Design review of a nanobody against an Aha1-like domain

This site asks a binder to cover exposed hydrophobic side chains while also accommodating glycine-rich loops, whose polar groups lie mostly in the backbone. The target is the Activator of Hsp90 ATPase homologue 1/2-like C-terminal domain-containing protein from Actinomycetes. All structures and outcomes here are computed predictions, and real binding may differ.

Target sequence: MSHSLVQVYTVYINAPASKVWAAITTSEGNNEWGYGGDLEVELTPGGSYRNLTTPAMRAIGMGDVAVTGVVEKVEEEKLLVLSWLPSWHPDSTPTRLTWELSEFDGPVTRVVLTHDATAAPEYADELAGGDDPNQGGGGWPWSLSGLKTYCETGGRLAGSGSDGHDFE

Starting nanobody: EVQLVESGGGLVQPGRSLTLSCAASGFFFSFSVFGWYRQAPGKQRELVAAIIASYTKYADSVKGRFTISRDNAKNSIYLQMNSLRPEDTALYYCAAVDLFTPDREMYWGQGTQVTVSS

Numbering is sequential along each chain and follows no antibody scheme. Every mutation is in the binder, and each mutant is made from, and compared with, the best design so far.

Mutant 1. Glu105Ser shortens and neutralizes a CDR3 residue that only grazes target Ala56. The mutation is expected to hurt and is dropped. No reliable binding arrangement emerges, which so faint a contact does not explain.

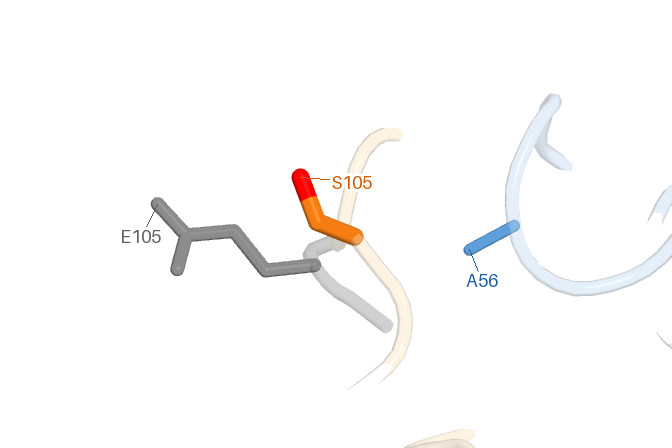
Glu105Ser is overlaid on the earlier pose near target Ala56, with the old side chain gray, the new one orange and target residues blue. Each close-up shows one of several predicted models, with close polar atoms joined by dashes; a bond that most other predictions lack is treated as absent in the text.

Mutant 2. Phe28Leu, Ala95Ile, Leu99Glu and Thr101Leu come together. Binder Phe28 rests on target Trp142 and Ala158, and Leu99 on target Met57, Met62 and Trp88; Ala95 and Thr101 brush target Ile60 and Tyr35, respectively. The mutant scores below the starting design and is set aside. Its placement is uncertain. A carboxylate against hydrophobic side chains is a plausible cause, though no mutation is isolated.

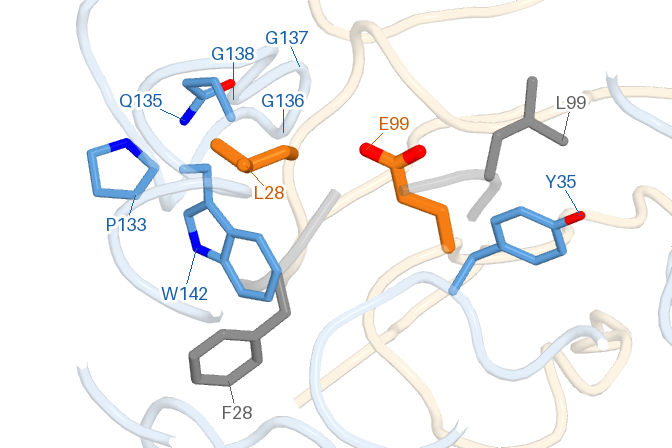
Phe28Leu and Leu99Glu are overlaid on the earlier pose near target Tyr35, Gln135 and Trp142.

Mutant 3. Arg104Lys alters a CDR3 residue that hydrogen-bonds to the backbone of target Asn31, lies against target Gly36 and Thr54, and sits near target Arg156. It is predicted to boost binding and is carried forward. The binder shifts: lysine keeps both packing partners and bonds to the target Gly36 backbone, while binder Asn72 reaches target Gln135. Less repulsion from target Arg156 may contribute, even though lysine is also positive.

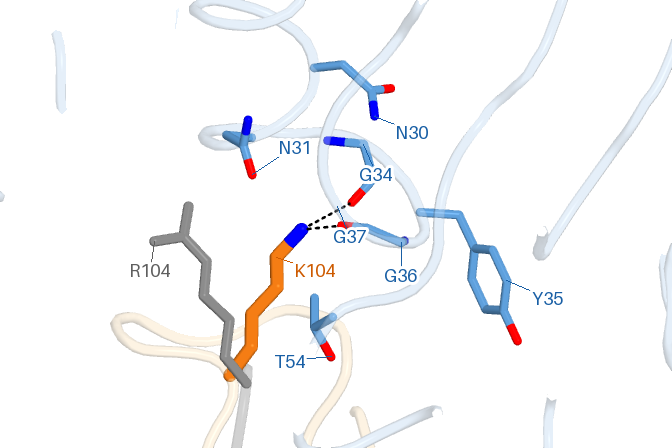
Arg104Lys appears with target Asn31, Gly36 and Thr54.

Mutant 4. Tyr55Trp enlarges a CDR2 ring lying against target Trp88 and Pro90. The modelled interaction is essentially unchanged, so tyrosine stays. Tryptophan meets the same partners, and contacts elsewhere are both gained and lost, suggesting that the larger ring adds little here.

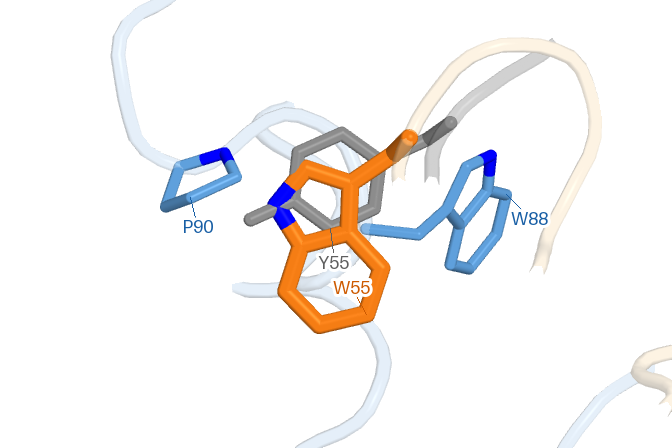
Tyr55Trp appears with target Trp88 and Pro90.

Mutant 5. Phe28His, Ala53Ser, Tyr55Trp and Phe100Leu span all three CDRs. In the current pose, binder Phe28 skims target Pro133 and Asn134, Ala53 meets target Glu126, Tyr55 target Trp88 and Pro90, and Phe100 target Tyr35 and Trp142. The modelled interaction gets much stronger, and all four are kept. The binder repositions, with hydrogen bonds from His28 to the target Gln135 backbone, from Ser53 to target His89, and from the Leu100 backbone to target Trp142. Binder Trp55 also covers target Gly61 and Met62. New polar pairing alongside broader packing probably helps, but the credit belongs to the set.

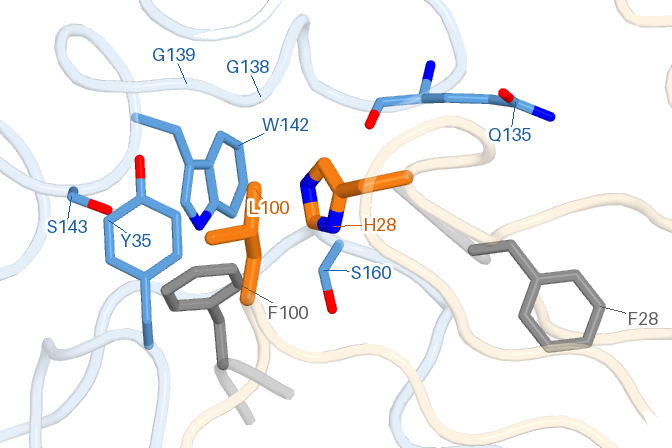
Phe100Leu and Phe28His appear with target Tyr35, Gln135, Gly138 and Trp142.

Mutant 6. Ala95Leu, Ala96Lys, Leu99Asp and Tyr107Leu all fall in CDR3. Both alanines lightly touch target Ile60, Leu99 sits against target Met57, Met62 and Trp88, and Tyr107 has no consistent partner. The set is predicted to diminish binding sharply and is discarded. No dependable pose results. Charge at binder position 99 is again a suspect, among several changes.

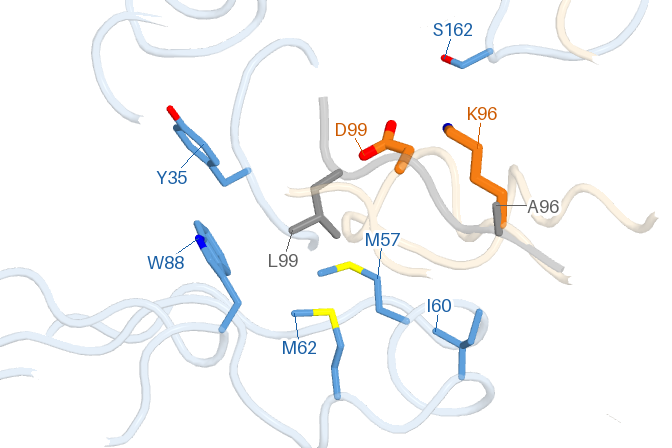
Leu99Asp and Ala96Lys are overlaid on the earlier pose near target Met57, Ile60, Met62 and Trp88.

Mutant 7. His28Met, Val97Phe, Leu99Thr and Leu100Phe replace four contact residues. Binder His28 bonds to the target Gln135 backbone, Val97 covers target Ala56 and Ile60, Leu99 meets target Met57, Met62 and Trp88, and Leu100 target Tyr35, Gly138 and Trp142. This mutant scores far below the best design so far and is dropped. It cannot be placed reliably; crowding at 97 or lost hydrophobic contact at 99 could be responsible.

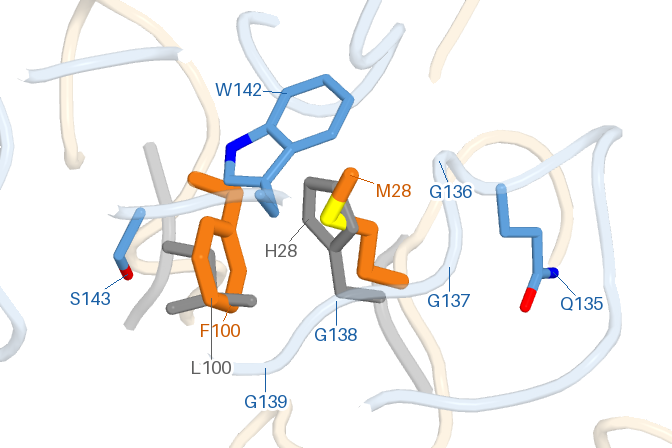
Leu100Phe and His28Met are overlaid on the earlier pose near target Gln135, Gly138 and Trp142.

Mutant 8. Asp98Leu removes a CDR3 charge that has no lasting contact with the target. The modelled interaction gets weaker, so aspartate stays. Leucine only brushes target Met57, and as the pose moves, binder His28 loses its bond to target Gln135 and Phe31 leaves target Tyr35 and Gly138, although CDR3 gains other contacts. Aspartate may help set the loop's shape.

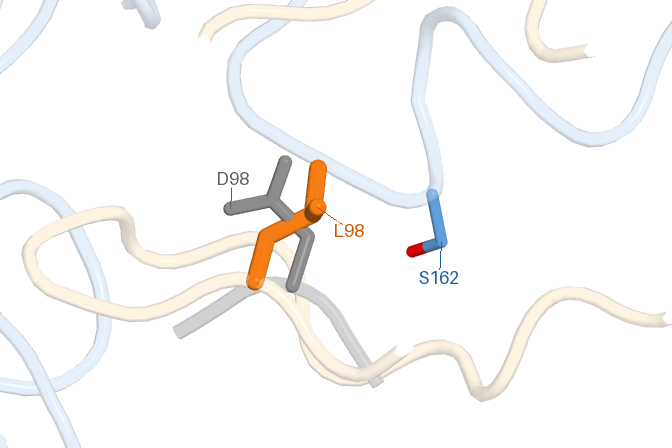
Asp98Leu appears with target Ser162.

Mutant 9. Phe27Ser is paired with Glu105Tyr. The binder Phe27 backbone hydrogen-bonds to target Gln135, while Glu105 grazes target Ala56. The pair is expected to hurt badly and is rejected. No clear pose is found. Serine could make the same backbone bond, so the contacts offer little explanation.

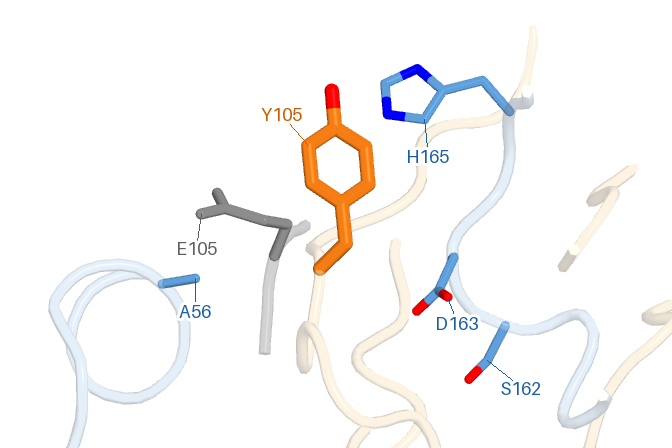
Glu105Tyr is overlaid on the earlier pose near target Ala56, Ser162, Asp163 and His165.

Mutant 10. Ala50Trp and Ser53Arg enlarge two CDR2 residues, the first just reaching target Ile60 and the second bonded to target His89. Predicted binding falls steeply, and neither is kept. The binder has no trustworthy placement, perhaps because one or both bulky side chains lack room.

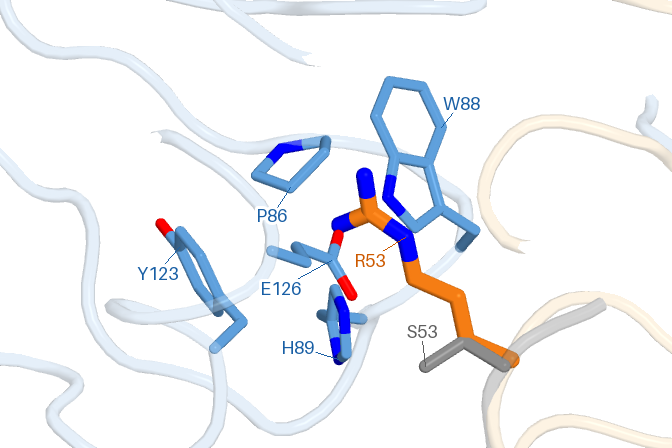
Ser53Arg is overlaid on the earlier pose near target Trp88, His89 and Glu126.

Mutant 11. Val33Ala and Trp55Pro change a CDR1 residue against target Ile60 and Met62 and the CDR2 ring across target Gly61, Met62, Trp88 and Pro90. The modelled interaction gets much weaker, and both are dropped. In an altered pose, alanine scarcely reaches target Ile60 and proline retains only target Pro90. Reduced hydrophobic coverage is the likely cost.

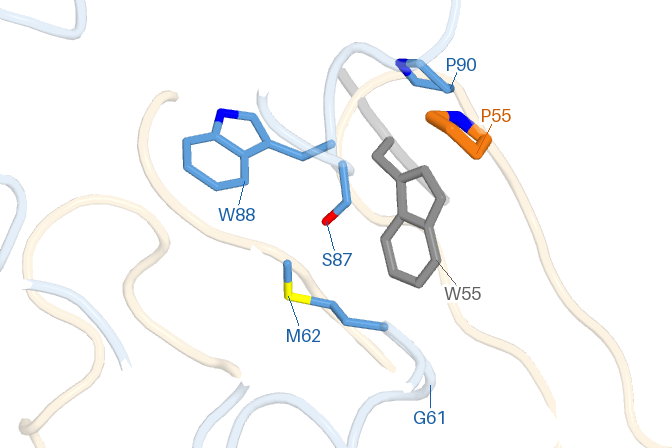
Trp55Pro appears with target Gly61, Met62, Trp88 and Pro90.

Mutant 12. Met106Ile swaps a CDR3 side chain lying along target Ala56, Ala59 and Ile60. It is predicted to diminish binding greatly, so methionine remains. Isoleucine only skims those residues, the binder moves, and its His28 loses target Gln135 and Trp142. A long, flexible chain probably follows this helix better than a shorter, branched one.

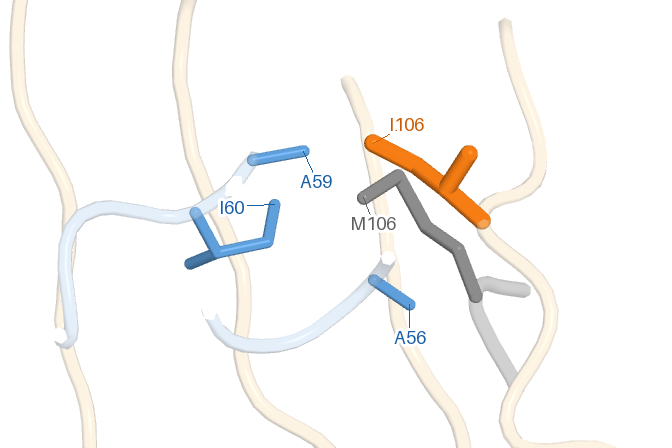
Met106Ile appears with target Ala56, Ala59 and Ile60.

Mutant 13. Phe31Asn and Val33Ile both lie in CDR1. Binder Phe31 contacts target Tyr35, Glu126, Gly138 and Gly139, and Val33 contacts target Ile60 and Met62. The pair scores far below the best design so far and is set aside. Asparagine bonds to the target Gly137 backbone, and isoleucine keeps only target Ile60. The new bond apparently cannot repay the lost packing.

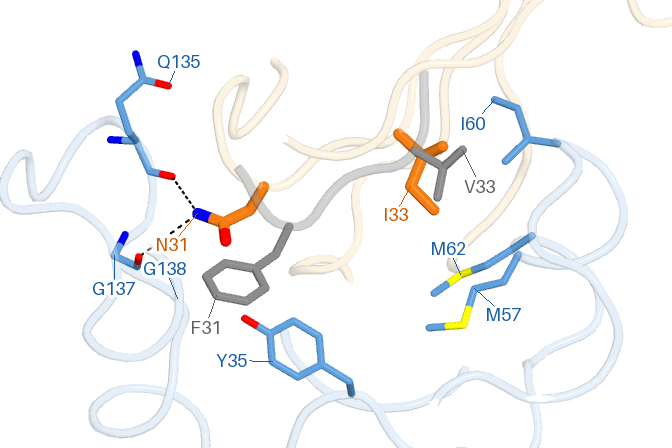
Phe31Asn and Val33Ile appear with target Tyr35, Ile60, Met62 and Gly137.

Mutant 14. Ser30Arg changes a CDR1 residue with no regular partner, and Ile52Ala trims a CDR2 residue against target Trp88. Together they are expected to help, and both are carried forward. Arginine merely grazes target Glu126, while alanine still meets target Trp88. Binder Ser53 gains packing against target Trp88 and His89, and Phe31 against target Leu127, although His28 and Lys104 lose their bonds to target Gln135 and Gly36. Closer seating of CDR2, charge attraction or both may explain the gain.

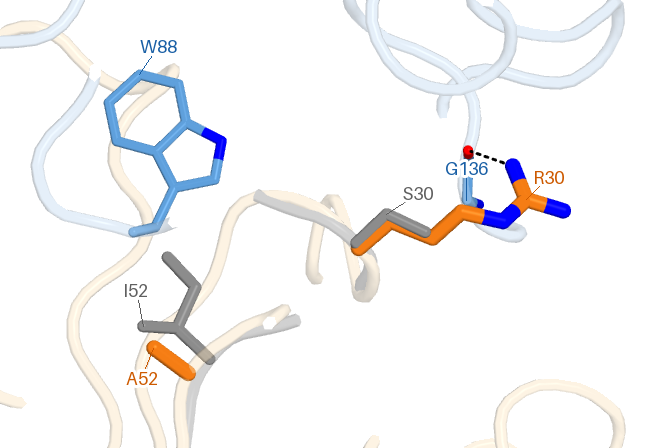
Ile52Ala and Ser30Arg appear with target Trp88 and Gly136.

Mutant 15. Val33Asp, Phe34Thr, Pro102Val and Asp103Leu affect CDR1 and CDR3. Binder Val33 rests on target Ile60 and Met62, and Pro102 on target Glu32 and Arg156; Phe34 brushes target Ile60, and Asp103 target Arg156 and Gly161. The set is expected to hurt severely and is discarded. Its pose is unresolved. Charge on the hydrophobic patch or loss of proline's rigidity may contribute.

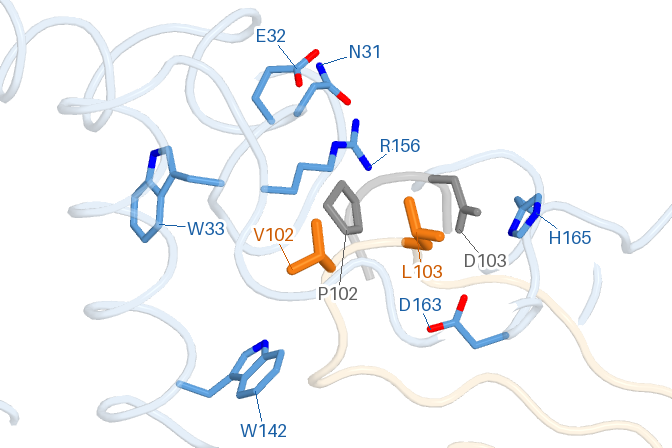
Asp103Leu and Pro102Val are overlaid on the earlier pose near target Glu32, Trp142 and Arg156.

The overall best is mutant 14, which scores far above the start and has a confidently predicted interface. It carries Phe28His, Ser30Arg, Ile52Ala, Ala53Ser, Tyr55Trp, Phe100Leu and Arg104Lys.

Final sequence: EVQLVESGGGLVQPGRSLTLSCAASGFHFRFSVFGWYRQAPGKQRELVAAIASSWTKYADSVKGRFTISRDNAKNSIYLQMNSLRPEDTALYYCAAVDLLTPDKEMYWGQGTQVTVSS

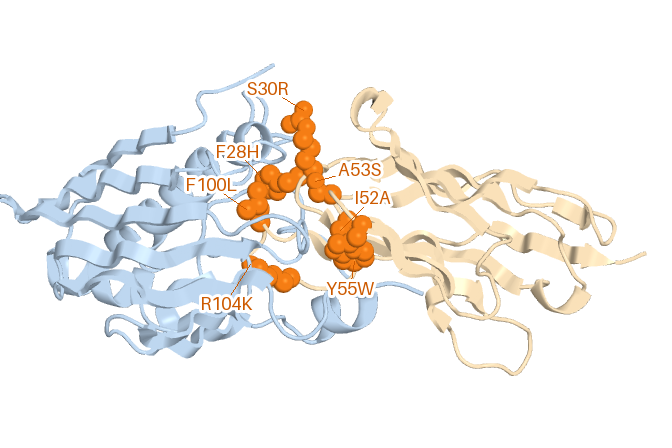
The final complex has the target in pale blue and the binder in pale orange, with side chains that differ from the start as orange spheres.

The predictions favor a closely fitted hydrophobic center. Binder Val33, Val97, Leu99 and a flexible Met106 cover the target's Ala56-to-Met62 stretch, while Trp55 bridges target Met62 and Trp88. An aromatic Phe31 and an aliphatic Leu100 meet target Tyr35 and Gly138, and His28 lies against target Trp142.

Around that center, they favor lysine over arginine at binder position 104 and small residues at 52 and 53, with Ser53 bonding to target His89 and Glu126. Of the retained mutations, only Arg104Lys shows a predicted benefit by itself.

The predictions argue directly against isoleucine at binder position 106, leucine at 98 and serine at 105, even though Asp98 and Glu105 hardly touch the target. Less certainly, because the mutations come in groups, they advise against acidic or polar side chains at 31, 33 and 99, and added bulk at 50, 53 and 97.